Student: How does a binder grip a surface that mixes charged, polar and greasy side chains, when burying a charge without a partner is costly?

Tutor: That is the problem at this site on aminodeoxychorismate lyase from Gallaecimonas, formed by helices, loops and strands. The binding effects and structures we discuss are computed predictions rather than laboratory measurements.

Student: The target sequence is: MLSLEPYPSRLQYGDGHFTTVRVSAGLPVNWQAHQYRLDEACARLAMAPIDWQALTPAVMAEAKLQGQGGLKILVARAPGGRGYKPGPGENHIWLSRFAEPAHYPQWRQAGISLAQLPITLGSSPLLAGLKHCNRLEQVLAAQALIELNCDDGILLDESGHVVSAISANVFWFNDGKLHTPSLDKAGVQGTLRSQILAQSSVLVGRWGFDALLAADEVFITNALMGVVPVRRIEPKHFGDFSQTRSLINNLQL

The starting binder, a nanobody, is: QVQLVESGGGLVQAGDSLRLSCAASGLFFNYYYMGWFRQAPGREREFVASIQQSGNTEYGTDSVKGRFAISRDNAKNTMYLQMNSLKPEDTAVYYCAAAFEALSEESYRYWGQGTQVTVSS

Backbone model:
Amino acid sequence: MLSLEPYPSRLQYGDGHFTTVRVSAGLPVNWQAHQYRLDEACARLAMAPIDWQALTPAVMAEAKLQGQGGLKILVARAPGGRGYKPGPGENHIWLSRFAEPAHYPQWRQAGISLAQLPITLGSSPLLAGLKHCNRLEQVLAAQALIELNCDDGILLDESGHVVSAISANVFWFNDGKLHTPSLDKAGVQGTLRSQILAQSSVLVGRWGFDALLAADEVFITNALMGVVPVRRIEPKHFGDFSQTRSLINNLQL
Amino acid sequence: QVQLVESGGGLVQAGDSLRLSCAASGLFFNYYYMGWFRQAPGREREFVASIQQSGNTEYGTDSVKGRFAISRDNAKNTMYLQMNSLKPEDTAVYYCAAAFEALSEESYRYWGQGTQVTVSS
Repeated sequence: MLSLEPYPSRLQYGDGHFTTVRVSAGLPVNWQAHQYRLDEACARLAMAPIDWQALTPAVMAEAKLQGQGGLKILVARAPGGRGYKPGPGENHIWLSRFAEPAHYPQWRQAGISLAQLPITLGSSPLLAGLKHCNRLEQVLAAQALIELNCDDGILLDESGHVVSAISANVFWFNDGKLHTPSLDKAGVQGTLRSQILAQSSVLVGRWGFDALLAADEVFITNALMGVVPVRRIEPKHFGDFSQTRSLINNLQL
Repeated sequence: QVQLVESGGGLVQAGDSLRLSCAASGLFFNYYYMGWFRQAPGREREFVASIQQSGNTEYGTDSVKGRFAISRDNAKNTMYLQMNSLKPEDTAVYYCAAAFEALSEESYRYWGQGTQVTVSS
């Protein structure tokens, strides 16, 4: 369908950022962490600060209407300016309700399969950690996954280090110690990842894909799915999720 | 508005102890790595110690390991550096810094103004 608009959003430059909030019992889960994520992104991108007095009641109202599911908050820089040069003004903010994917309960219980993806992430220390709107690498990764017959896939950076799944952070247990990749050069700092790092001892560093194959247990996380164990990364099969389940219970995830 | 404010510096004699404090505001302290750096006159800034959100610590050089102890109190949004057996070479401006995670100095986004520590022989 062709649609013509008289004005472009700055989203045409990916000039924005977002967060996905799980809604449970009509309330946004982990709301303070999502607020801090959006504030941090605005600060790092030199965008106008968010007016939380105006926005929080709208979020609470949308969460109430949602009941159970997800709420996306999308923040775009004010329109105007010439080319890349930003104009003055307040950010444009969209709220979108959506249902939790129907397969998430089964994923949490039975675990998922992961493939190694053929797409690598570029190094971008300036933007690393942000959930910004420049997501074409993840779109291409999702397309590559279609042919790999797995539930999700692992993205490496250009140096061959594990970064994340397509839309989730990755963790693993090895010798009783919890590990997660550094996101200082690529990837998204998930709100659940931040919560896990705040509440438990985690080794943060750089590892190749073989670290996952050598792990005792692997799981992925994002705010909407929670913690999802990995049952298979070929040729490795994981039959024991007990450390992952213990972490979920101990941190009330 | 993130602010990191150091305190506890001063003039001491070799062999003395000092405890530095860094009070943080305007950030969700529990989600940040905290670190101490120092810069002596005419020298590059160097890493002293860091502490993860959960309490795991790392120290920069063997010369500070075993003498310095970093700690944090998440309830008070405060990080500490206990410096024992001070030497004249520890004389520097000490900086508090914060990052979401830190594998290098470049990872730290927020910095305090520094507090002077002077150790005389």

Numbering runs sequentially along each chain, without an antibody scheme. What does E101I, in the binder's CDR3, do?

Tutor: Predicted affinity decreases sharply. E101 forms a salt bridge with target R193 and hydrogen bonds to target S182 and the backbone of L183 and D184. Isoleucine can do none of this, and the variant has no reliable pose. Those polar partners probably outweigh any repulsion between E101 and the target's acidic D184.

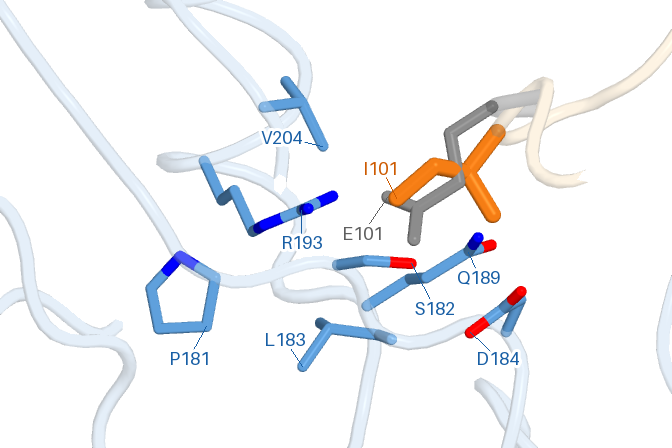
E101I is overlaid on the earlier pose near target S182, L183 and R193, with the old side chain gray, the new one orange and target residues blue. These views use one predicted model apiece and draw its polar contacts as dashes; the discussion ignores those that don't recur across predictions.

Student: What about F28I/Y31L/S54N/R109S, spanning all three CDRs?

Tutor: There is a large decrease in predicted affinity. In the baseline, our best design so far, F28 rests on target Y36, and Y31 on target A33, S194, Q195 and A198. S54 hydrogen bonds to the target's S200 backbone, and R109 lies against target R44. The variant's placement is uncertain. Losing two aromatic rings may hurt, but no single mutation can be blamed.

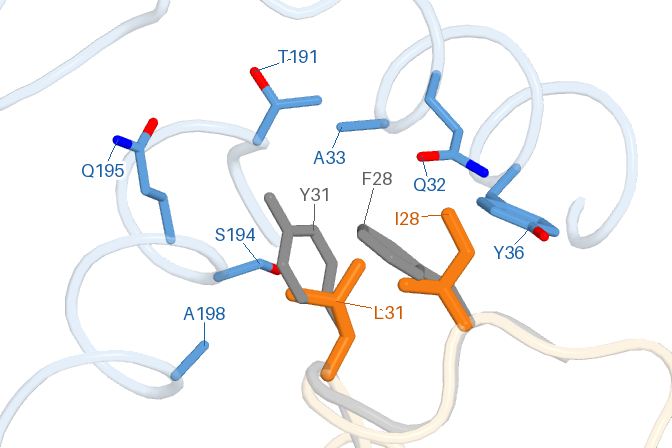
Y31L and F28I are overlaid on the earlier pose beside target A33, Y36, S194 and A198.

Student: And F28W, in CDR1?

Tutor: Predicted affinity decreases. Tryptophan remains aromatic, but no convincing pose emerges to replace the packing of F28 on target Y36. Its double ring may be too bulky here.

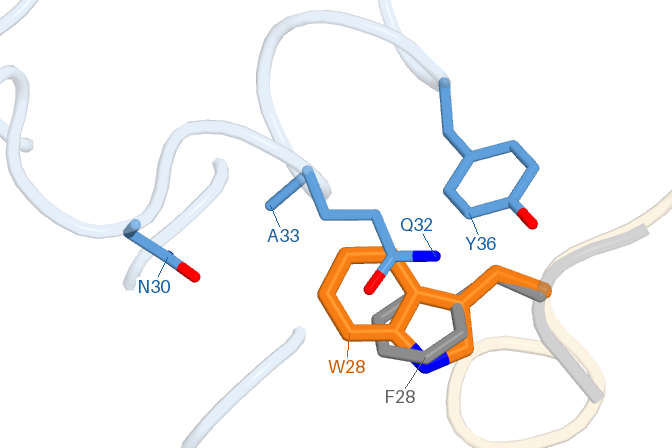
F28W is shown with target Q32, A33 and Y36.

Student: How does Y32W, also in CDR1, fare?

Tutor: It decreases predicted affinity. The binder's Y32 only grazes target E40, and the variant cannot be placed with confidence, so the contacts leave this unexplained.

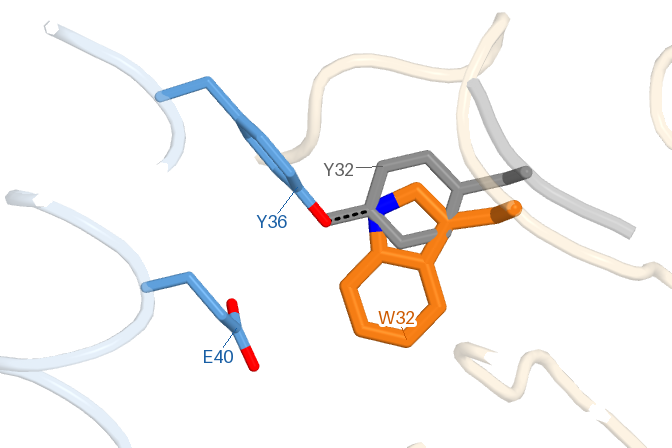
Y32W is shown with target Y36 and E40.

Student: What does F28I do alone?

Tutor: Predicted affinity decreases, though less than with the four combined mutations. The pose is again unresolved. A branched side chain probably cannot reproduce the flat face that phenylalanine offers target Y36.

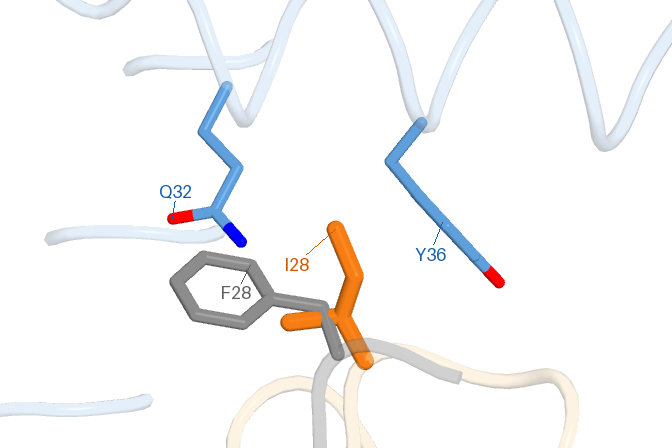
F28I appears beside target Q32 and Y36.

Student: What about F100P, in CDR3?

Tutor: Predicted affinity increases, making this the new baseline. F100 packs against target E40 and Q189, while proline keeps only the Q189 packing. Binder R109 gains a salt bridge with target E40, and F28 gains contact with target A33. Removing a greasy ring may free the acid for a better partner.

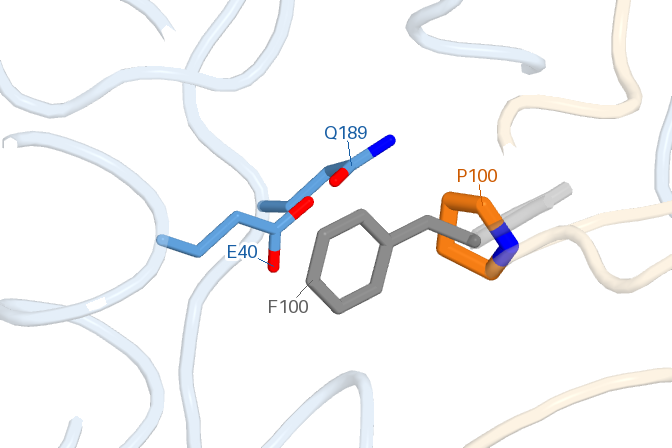
F100P is shown with target E40 and Q189.

Student: With proline in place, what does F28E do?

Tutor: It causes a steep decrease in predicted affinity. F28 now lies against target Q32, A33 and Y36, whereas glutamate yields no dependable pose. It gives up the ring and brings negative charge toward a helix carrying target D39 and E40, both plausible penalties.

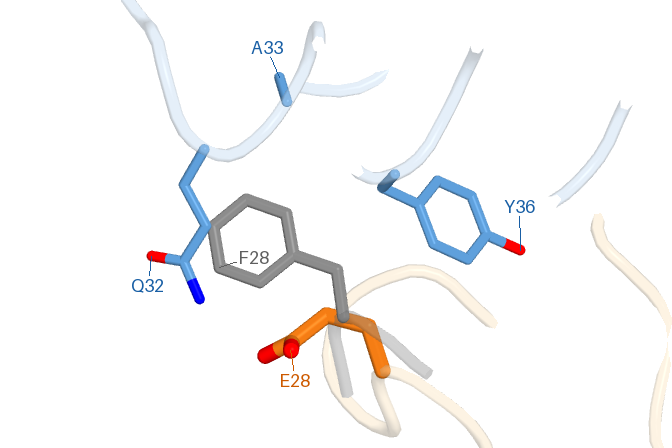
F28E appears with target Q32, A33 and Y36.

Student: And F28Y?

Tutor: Here predicted affinity increases, and tyrosine joins the baseline. It keeps target Q32 and Y36, trades A33 for Q35 and D39, and hydrogen bonds to D39. Binder Y31 also shifts, losing target Q195 but gaining Q32, Y36 and a hydrogen bond to the A33 backbone. A single ring with a polar tip seems to suit this helix.

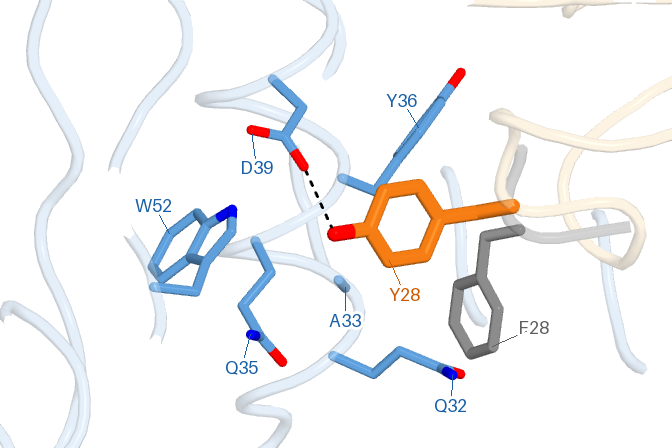
F28Y is shown among target Q32, Q35, Y36 and D39.

Student: What happens with Y28H?

Tutor: Predicted affinity is essentially unchanged, so tyrosine stays. Histidine loses target Q32 but still packs on Q35, Y36 and D39 and hydrogen bonds to D39. That fits the idea that either ring can supply both a flat face and a donor.

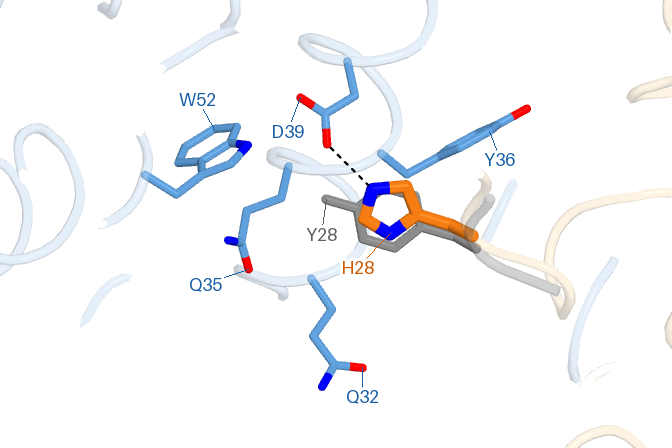
Y28H is shown among target Q32, Q35, Y36 and D39.

Student: What does Y32W do on this baseline?

Tutor: Predicted affinity decreases greatly. Binder Y32 now packs on target Y36 and hydrogen bonds to E40, while tryptophan merely rests against E40. Binder Y28 also loses target Q35 and D39, hydrogen bond included. The larger ring appears to disturb its neighbor as well as sacrificing a useful hydroxyl.

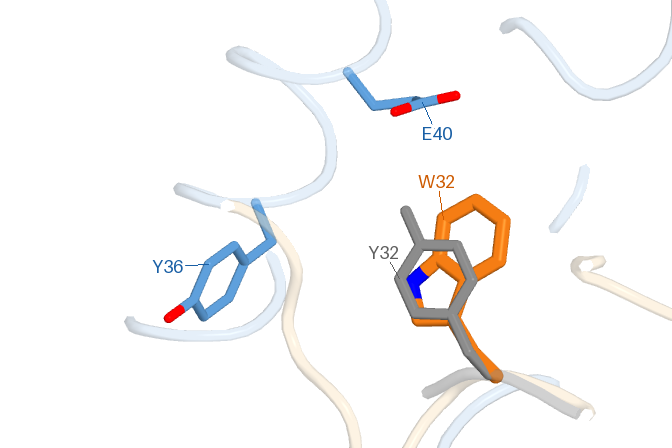
Y32W appears beside target Y36 and E40.

Student: How about S54A, in CDR2?

Tutor: An increase in predicted affinity makes this the baseline. By this stage serine packs on target S200 without its original hydrogen bond. Alanine touches both Q199 and S200, and binder N56 gains packing on target S201. Shedding a hydroxyl with no target partner may let the loop settle closer.

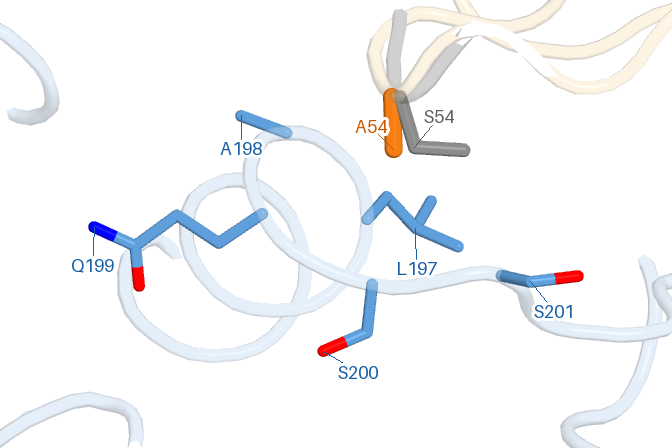
S54A is shown with target A198, Q199, S200 and S201.

Student: What about Y33V/P100R/E101D/L103I, across CDR1 and CDR3?

Tutor: Predicted affinity increases substantially, and all four are carried forward. P100 only brushes the target, whereas R100 forms a salt bridge with target E40, packs on Q189 and hydrogen bonds to S194. D101 keeps the salt bridge to target R193 and the hydrogen bond to the L183 backbone. It loses the bond to S182, but no longer crowds the like charge of D184.

I103 extends leucine's contact with target S182 to G205 and R206. Binder Y33 scarcely reaches target V202 and V204, and V33 makes no lasting contact. Elsewhere, binder S107 gains a hydrogen bond to target D184, and R109 one to the target's P125 backbone, while Y28 loses its packing on target Q32 and Q35 and its bond to D39. Better charge matching is a plausible explanation, but the credit belongs to the group.

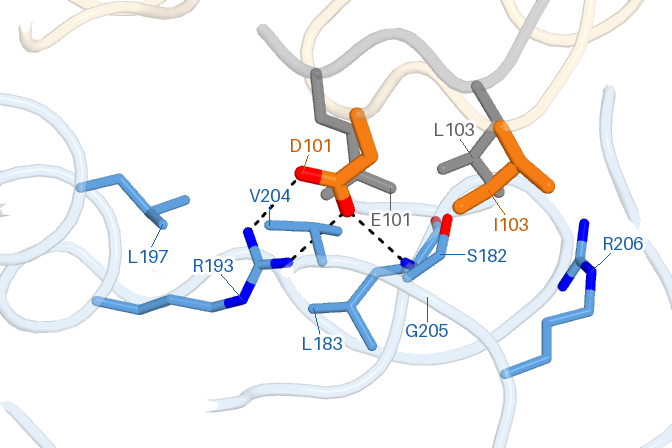
E101D and L103I are shown with target S182, L183, R193, G205 and R206.

Student: And N30M, in CDR1?

Tutor: Predicted affinity holds about steady, and the baseline stands. Both side chains just skim target A198, so the greasier methionine apparently finds little to bury.

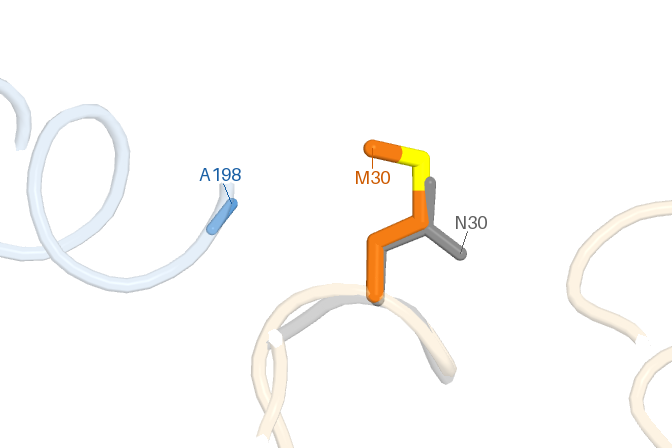
N30M appears near target A198.

Student: What does D101R do?

Tutor: Predicted affinity decreases drastically, with no trustworthy pose. Aspartate pairs with target R193 and accepts a hydrogen bond from the L183 backbone. Arginine would set positive against positive. Together with E101I, this suggests the position needs an acid.

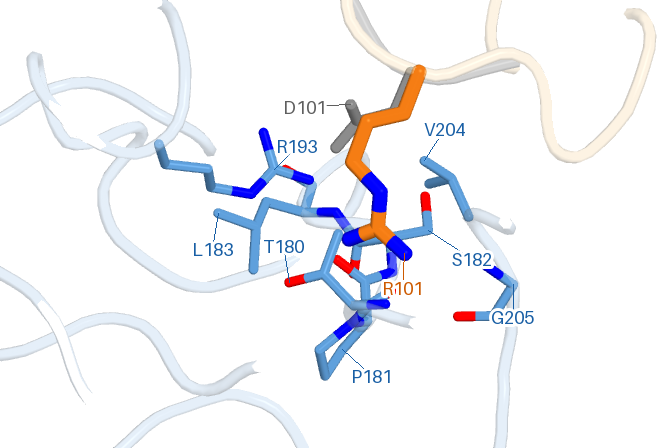
D101R is overlaid on the earlier pose near target S182, L183 and R193.

Student: What about N30I?

Tutor: It leaves predicted affinity about the same and is not kept. Isoleucine, like asparagine, hardly reaches target A198. Binder Y28 gains a hydrogen bond to target Q32, while Y31 loses its packing on target A198. Position 30 seems peripheral.

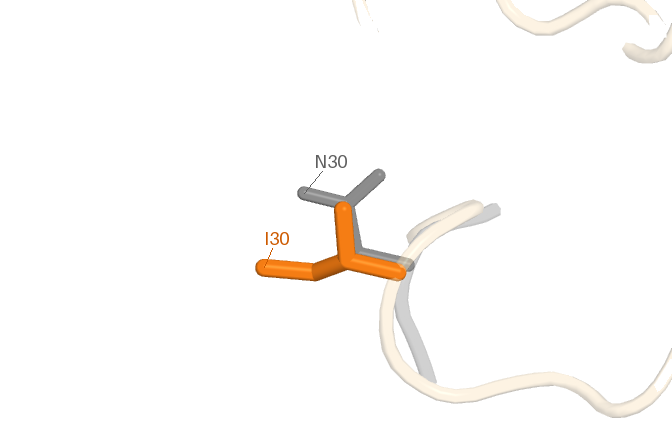
N30I is shown with no target residue close enough to draw.

Student: Which design comes out best overall?

Tutor: The one carrying F28Y/Y33V/S54A/F100R/E101D/L103I relative to the start. Its predicted affinity is much higher, and its interface is modelled with confidence.

Its sequence is: QVQLVESGGGLVQAGDSLRLSCAASGLYFNYYVMGWFRQAPGREREFVASIQQAGNTEYGTDSVKGRFAISRDNAKNTMYLQMNSLKPEDTAVYYCAAARDAISEESYRYWGQGTQVTVSS

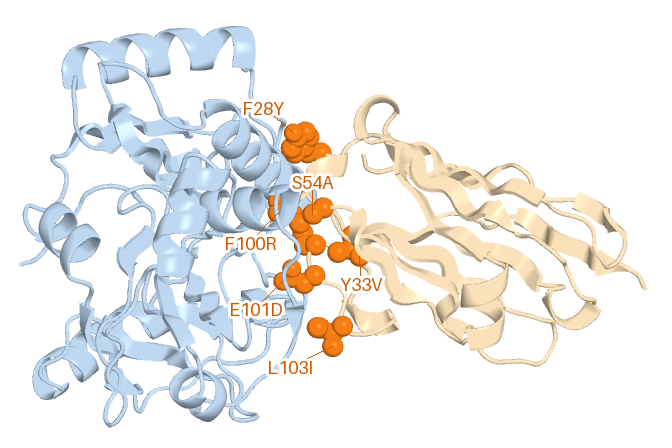
The final complex shows the target in pale blue and the binder in pale orange, with side chains that differ from the start as orange spheres.

Student: So what does this target want from a binder?

Tutor: The predictions favor an acid at binder position 101, facing target R193 and the L183 backbone. In CDR1 they favor a single aromatic ring at 28 against target Y36, preferably tyrosine or histidine, and tyrosine at 32 to hydrogen bond with target E40. Binder Y31 covers target A33, S194 and A198, though it is never mutated alone.

Alanine is favored over serine at binder position 54, beside target Q199 and S200. Arginine at 100, paired with target E40, and isoleucine at 103, against target G205 and R206, are supported only as part of a combination.

The predictions argue against isoleucine or arginine at binder position 101, tryptophan at 28 or 32, and isoleucine or glutamate at 28. Extra grease at position 30 brings no clear predicted gain.